# Designing a minibinder for antitermination protein Q

The target is antitermination protein Q from Pandoraea, possibly a single domain of it.

Target sequence: MSTKRDLNVLCEEWAAWHRTRRIFVPPLPVGLLGSIQPRKVGPEPDAICSSALSFFNLAVLSLPESPEKEALYLFYIHRVSHIKRVASALGISRDAFYKRVESGRAQAYRAYCRMVECV

The site combines hydrophobic side chains on the target's helices, including F55, L58, L61 and M115, with polar S62, charged R114 and loop residues such as F24, P64 and E65. The binder is a 64-residue miniprotein that meets it with helix 2, helix 3 and the loop between them.

Starting binder sequence: PPTPEELAASYPPEKARLMIALMRLFAENEPSDADEVLRELLRVFGIPEAELPVYRRAVERLRQ

The two are predicted to dock like this:
Amino acid sequence: MSTKRDLNVLCEEWAAWHRTRRIFVPPLPVGLLGSIQPRKVGPEPDAICSSALSFFNLAVLSLPESPEKEALYLFYIHRVSHIKRVASALGISRDAFYKRVESGRAQAYRAYCRMVECV
Amino acid sequence: PPTPEELAASYPPEKARLMIALMRLFAENEPSDADEVLRELLRVFGIPEAELPVYRRAVERLRQ
């Protein structure tokens, strides 16, 4: 089973859970406010996962300030739709933006695993 | 200041481990908006917000 597909599903579940909880979101970078146009949201996740998603959210919050953490929030929480325009505003390519999102997912999951598997 | 282990001592072992791991991650990574992140931890574990200074000191101790 691919870790990449599992992480995207996990982060989509986290985002859906996050929308219903009105939880702290780090501020948007200056200069991106005009580029935000939310993507269509998918089905809500099963409520059974909410405690695990609370812990995953804490793992994301624990990450140091970085372009990867920023991209994670832009993609999943703010749900920016015009990726090419967002990437241009950040001074990077669209491909580099997606790589930041992928790296952010991996970093968040690793932090989550350290937290949970510290047994 | 109390250690993360001392703060977590009254919790079931599984929950205590999660609390300790989180405080160590916060200390190691030094996330921006540190008080807001700690406030979220307190909320998740049902700890009163008034305890924030105690938990802040415990995390800061880990950085030393």

All structures and outcomes here are computational predictions, with no experimental measurements behind them. Each step mutates the working design, meaning the best binder so far, and is compared with it.

## 1. Positions 28 and 31

Q: Consider E to Y at position 28 and P to S at position 31. E28 forms a salt bridge with target R114, and loop residue P31 rests on target S62. Does the pair raise, lower or preserve predicted binding?

A: It lowers it, so the starting design stays. The variant cannot be placed reliably on the target. Tyrosine removes a charge and serine may loosen the loop, so either could be responsible.

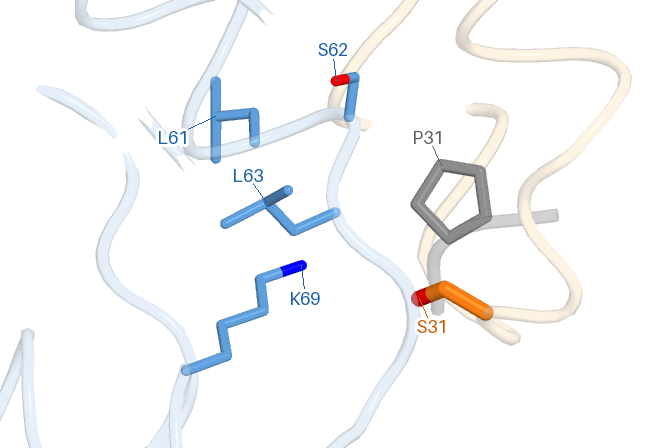
P to S at position 31, overlaid on the earlier pose, with the old side chain gray, the new one orange and target L61, S62, L63 and K69 blue. In every panel, a dashed line is a polar contact in that particular model; some don't hold up in repeat predictions, and the text doesn't count them.

## 2. Positions 17 and 37

Q: Binder R17, in helix 2, touches target V119, while V37, in helix 3, touches target L61. Would a variant with R to V at position 17 and V to I at position 37 outcompete the working design?

A: No, it is predicted to lose and is set aside. Without a dependable pose, the effects of shortening one side chain and enlarging the other remain unclear.

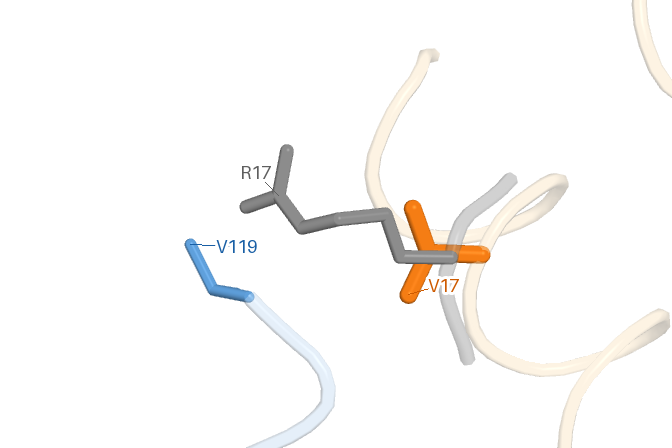
R to V at position 17, overlaid on the earlier pose beside target V119.

## 3. Positions 21 and 36

Q: Evaluate A to F at position 21 and E to M at position 36. A21, in helix 2, grazes target M115 and C118, and E36, in helix 3, lies against target F24. Better binder, worse binder or equivalent?

A: About equivalent in the prediction, so neither mutation is kept. F21 contacts target R114, M115 and C118, M36 still meets target F24, and binder R17 gains a hydrogen bond to the target's C118 backbone. Losses elsewhere, including binder E28's salt bridge, may cancel these gains.

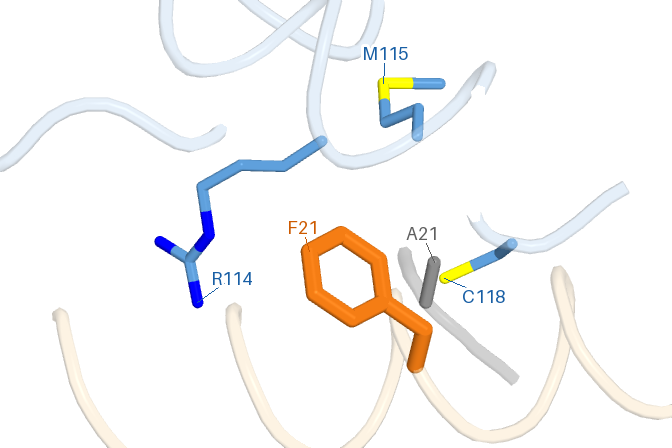
A to F at position 21, with target R114, M115 and C118.

## 4. Positions 17 and 18

Q: Consider R to F at position 17 and L to I at position 18, both in helix 2. R17 meets target V119, and L18 sits against target F55, M115 and V116. Does this raise, lower or preserve predicted binding?

A: It lowers it, and both mutations are dropped. The new contacts are uncertain. Isoleucine's branch near the backbone may suit the helix less well, or phenylalanine may replace arginine poorly.

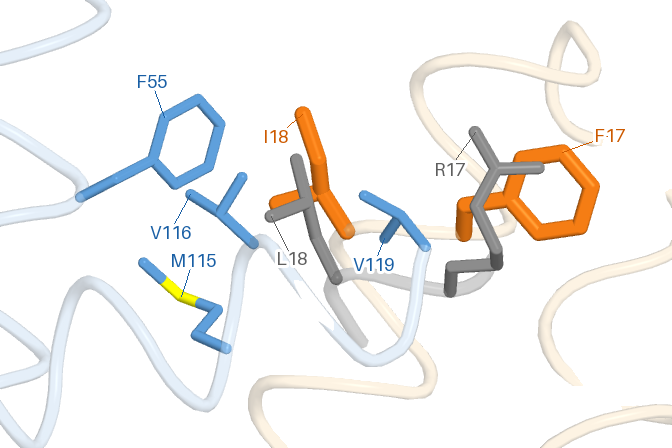
R to F at position 17 and L to I at position 18, with target F55, M115, V116 and V119.

## 5. Position 41

Q: Binder L41, in helix 3, only brushes target L58. Would a variant with L to M at position 41 outcompete the working design?

A: Yes, by a wide predicted margin, and it becomes the working design. M41 also only brushes target L58, so the contacts do not explain the gain. Flexible, unbranched methionine may let the surrounding side chains settle more comfortably.

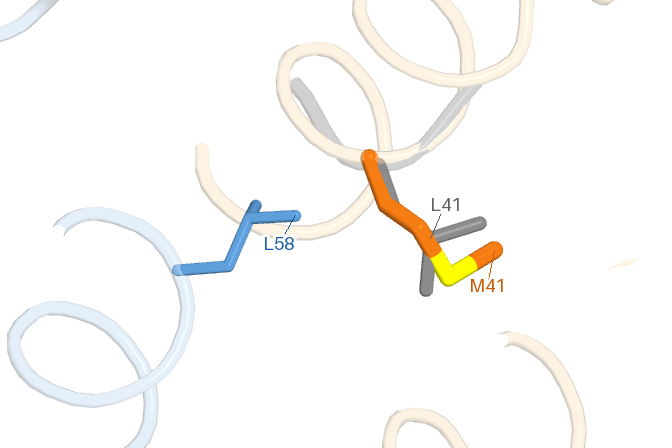
L to M at position 41, with target L58.

## 6. Positions 28 and 36

Q: Evaluate E to Q at position 28 and E to D at position 36. E28 pairs with target R114, and E36 leans on target F24. Better binder, worse binder or equivalent?

A: A far worse predicted binder, which is not kept. No reliable pose emerges. Glutamine cannot form the salt bridge, and the shorter aspartate may fall short of target F24, but their effects cannot be separated.

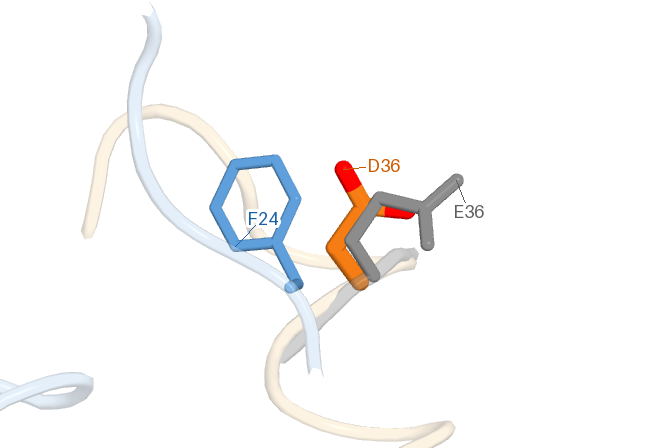
E to D at position 36, with target F24.

## 7. Positions 43 and 45

Q: Consider R to L at position 43 and F to L at position 45, both in helix 3. R43 skims target I23, and F45 packs against target F55. Does this raise, lower or preserve predicted binding?

A: It lowers it sharply, so the working design stands. The variant's placement is uncertain. Losing the contact between two aromatic rings is a plausible cause, though position 43 may contribute.

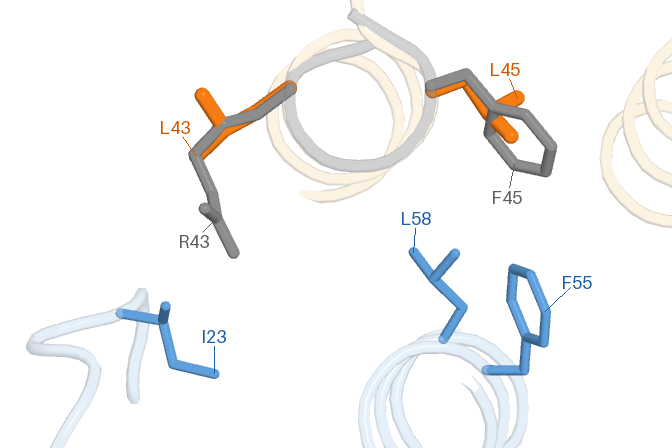
R to L at position 43 and F to L at position 45, with target I23, F55 and L58.

## 8. Positions 40 and 43

Q: In binder helix 3, E40 lies across target L58 and L61, while R43 hardly reaches target I23. Would E to K at position 40 with R to H at position 43 outcompete the working design?

A: No, the variant is expected to lose heavily and is discarded. There is no trustworthy pose to inspect. Reversing one charge and largely removing another may upset the electrostatics along this helix.

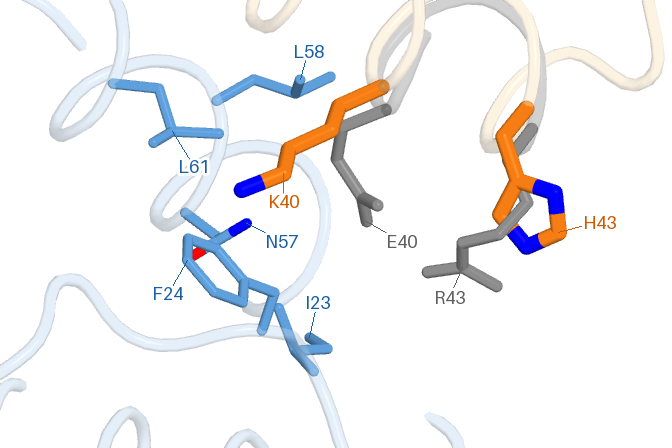
E to K at position 40 and R to H at position 43, with target I23, F24, N57, L58 and L61.

## 9. Positions 17 and 22

Q: Evaluate R to M at position 17 and L to F at position 22, both in helix 2. R17 touches target V119, and L22 touches target L58 and M115. Better binder, worse binder or equivalent?

A: A better predicted binder, and both mutations carry forward. M17 still meets target V119, while F22 reaches target S62 as well as L58 and M115. Binder L25 gains contact with target A111, and binder F26 leaves target S62. The larger ring may fill the hydrophobic patch more fully, although neither mutation is tested alone.

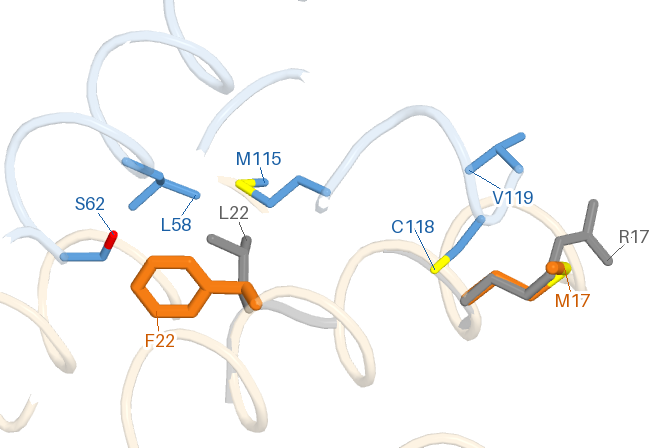
R to M at position 17 and L to F at position 22, with target L58, S62, M115, C118 and V119.

## 10. Positions 30 and 32

Q: Consider E to G at position 30 and S to V at position 32, both in the loop. E30 has no lasting target contact, while S32 hydrogen-bonds to target E65. Does this raise, lower or preserve predicted binding?

A: It lowers it, and neither is kept. G30 makes a backbone-to-backbone hydrogen bond with target S62, but V32 loses hold of target E65, and binder N29 releases target S62 and P64. The new bond probably cannot repay those losses.

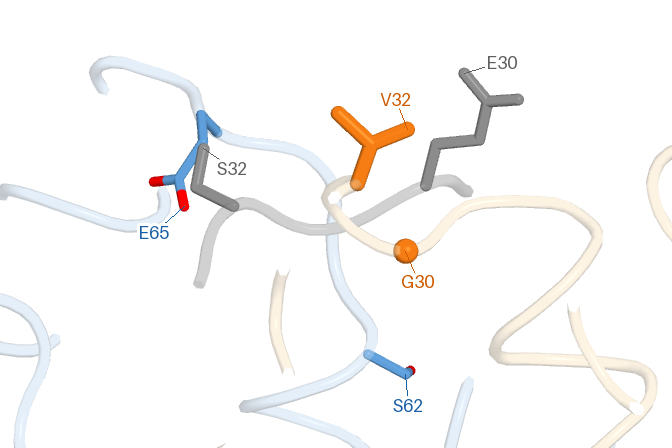
E to G at position 30 and S to V at position 32, with target S62 and E65.

## 11. Position 18

Q: Binder L18 now rests against target F55, V116 and V119. Would a variant with L to Y at position 18 outcompete the working design?

A: No, it is predicted to fall far behind, so leucine stays. Y18 keeps those partners and adds target M115, while binder E14 loses target V119. The bulky ring may crowd this spot or bury its hydroxyl unfavorably, despite touching more of the target.

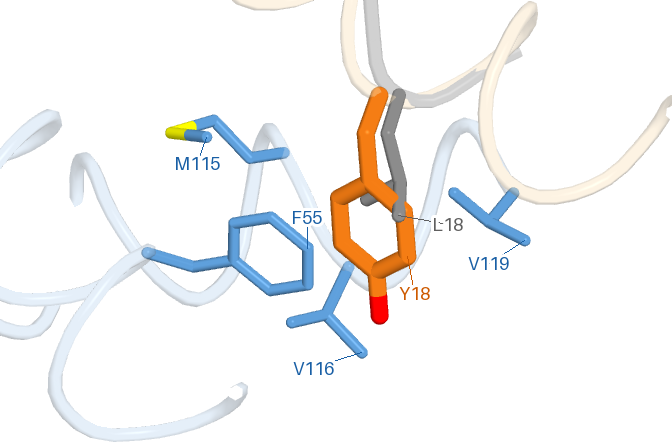
L to Y at position 18, with target F55, M115, V116 and V119.

## 12. Positions 18 and 40

Q: Evaluate L to W at position 18 and E to Y at position 40. L18 contacts target F55, V116 and V119, and E40 contacts target L58 and L61. Better binder, worse binder or equivalent?

A: A much worse binder as modelled, and it is dropped. W18 adds target M115. Y40 adds packing against target I23 and N57, plus hydrogen bonds to N57 and the S54 backbone. Binder E14 and V44 lose target V119 and S54, respectively. Given step 11, bulk at position 18 is a likely burden, while Y40's own effect is unknown.

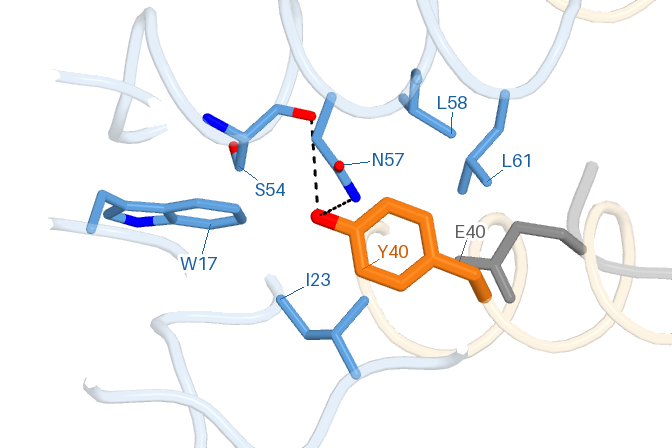
E to Y at position 40, with target I23, S54, N57, L58 and L61.

## 13. Positions 29 and 45

Q: Consider N to H at position 29 and F to M at position 45. N29, in helix 2, hydrogen-bonds to the backbone of target S62 and touches P64, while F45 meets target F55 and L58. Does this raise, lower or preserve predicted binding?

A: It lowers it greatly, leaving the working design unchanged. H29 touches target L63 and P64 without the hydrogen bond, and M45 only grazes target L58. Losing either the polar anchor or the aromatic packing could account for the drop.

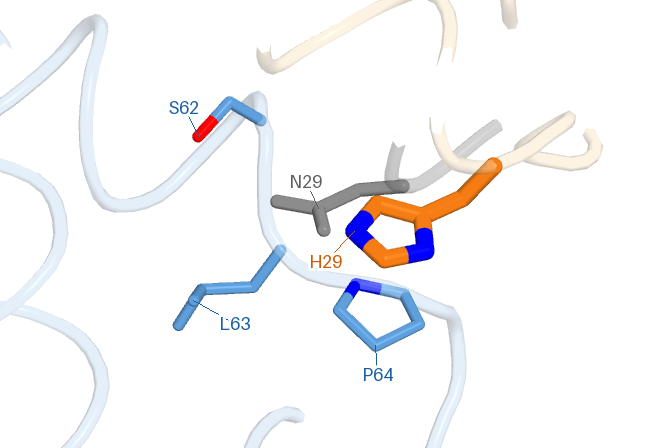
N to H at position 29, with target S62, L63 and P64.

## 14. Positions 17 and 18

Q: Binder M17 touches target V119, and L18 touches target F55, V116 and V119. Would M to R at position 17 with L to A at position 18 outcompete the working design?

A: Yes, it is predicted to, and both mutations carry forward. R17 hydrogen-bonds to the backbone of target C113, R114 and V116 and lies along M115, V116 and E117. A18 tucks against target F55 and M115, forming a backbone-to-backbone hydrogen bond with M115. Arginine lacks these bonds in the starting design, so the small alanine may let helix 2 approach more closely.

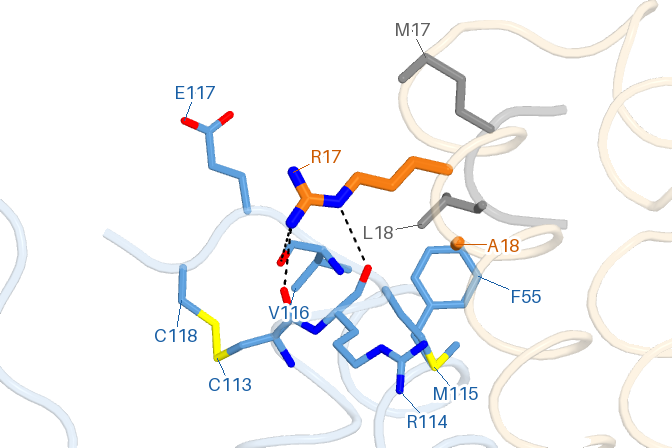
M to R at position 17 and L to A at position 18, with target F55 and C113 through C118.

## 15. Positions 28 and 37

Q: Evaluate E to Q at position 28 and V to W at position 37. E28 forms its salt bridge with target R114, and V37 sits on target L61. Better binder, worse binder or equivalent?

A: A far worse predicted binder, set aside with its pose unresolved. As in step 6, glutamine removes the charge facing target R114. Tryptophan may also be too large for valine's place.

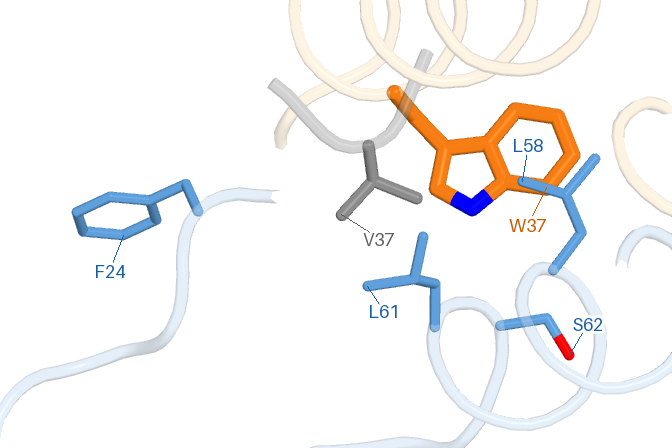
V to W at position 37, with target F24, L58, L61 and S62.

## 16. Positions 25 and 37

Q: Consider L to W at position 25 and V to I at position 37. L25, in helix 2, contacts target A111 and R114, and V37 contacts target L61. Does this raise, lower or preserve predicted binding?

A: It lowers it steeply, and neither is retained. The new contacts cannot be assigned. Tryptophan may overfill the space, but I37 also appears in the losing variant of step 2 and may share the blame.

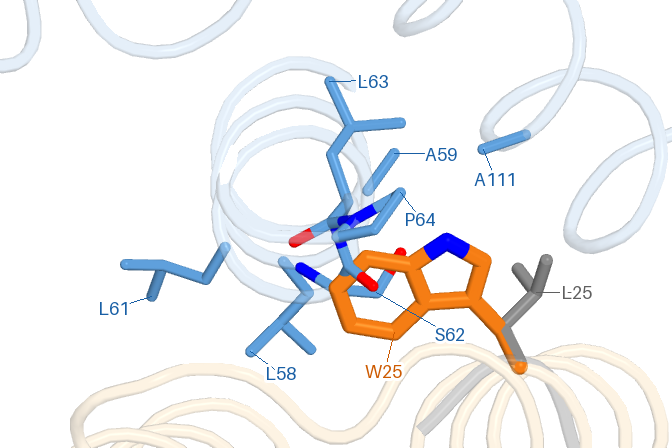
L to W at position 25, overlaid on the earlier pose near target L58, S62, L63 and A111.

## 17. Positions 25 and 31

Q: Binder L25 lies against target A111 and R114, and P31 against target S62. Would L to Q at position 25 with P to A at position 31 outcompete the working design?

A: No, it is expected to lose and is not kept. Q25 retains its packing and hydrogen-bonds to target S62 and R114, while A31 merely skims target E65. Binder E28's salt bridge and binder S32's backbone hydrogen bond to target E65 disappear. Glutamine may compete for target R114, and alanine may slacken the loop.

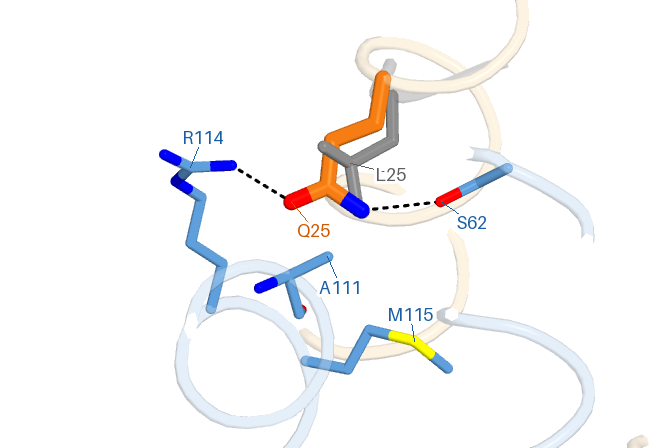
L to Q at position 25, with target S62, A111, R114 and M115.

## What this target wants from a binder

The best design overall comes from step 14 and is predicted to bind far better than the start, with a confidently modelled interface. It carries L to A at position 18, L to F at position 22 and L to M at position 41.

Final binder sequence: PPTPEELAASYPPEKARAMIAFMRLFAENEPSDADEVLREMLRVFGIPEAELPVYRRAVERLRQ

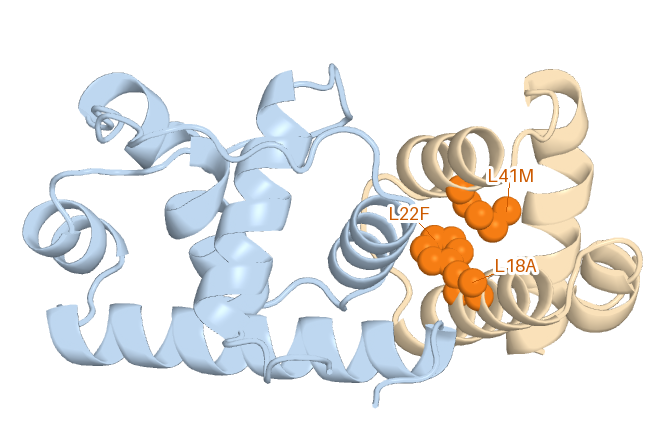
The final complex, with the target pale blue, the binder pale orange and side chains that differ from the start as orange spheres.

On binder helix 2, the predictions favor R17 bonding to the target backbone, beside a small A18 against target F55 and M115. They also favor an aromatic F22 over target L58 and M115, leucine at position 25 by target A111, and a negative E28 opposite target R114. Around the binder's loop, N29, P31 and S32 hold target S62, P64 and E65.

On helix 3, they favor methionine at position 41, the only gain traced to a single mutation. Alongside it, binder E36 meets target F24, a compact V37 meets target L61, E40 spans target L58 and L61, and hydrophobic V44 and F45 cover target F55.

The predictions most directly disfavor a large aromatic side chain at position 18. Paired mutations also caution against tryptophan at position 25 or 37, neutralizing E28, reversing the charge of E40, replacing F45 and disturbing the loop. Added contacts alone are a poor guide to predicted binding, especially when existing hydrogen bonds or the salt bridge are lost in exchange.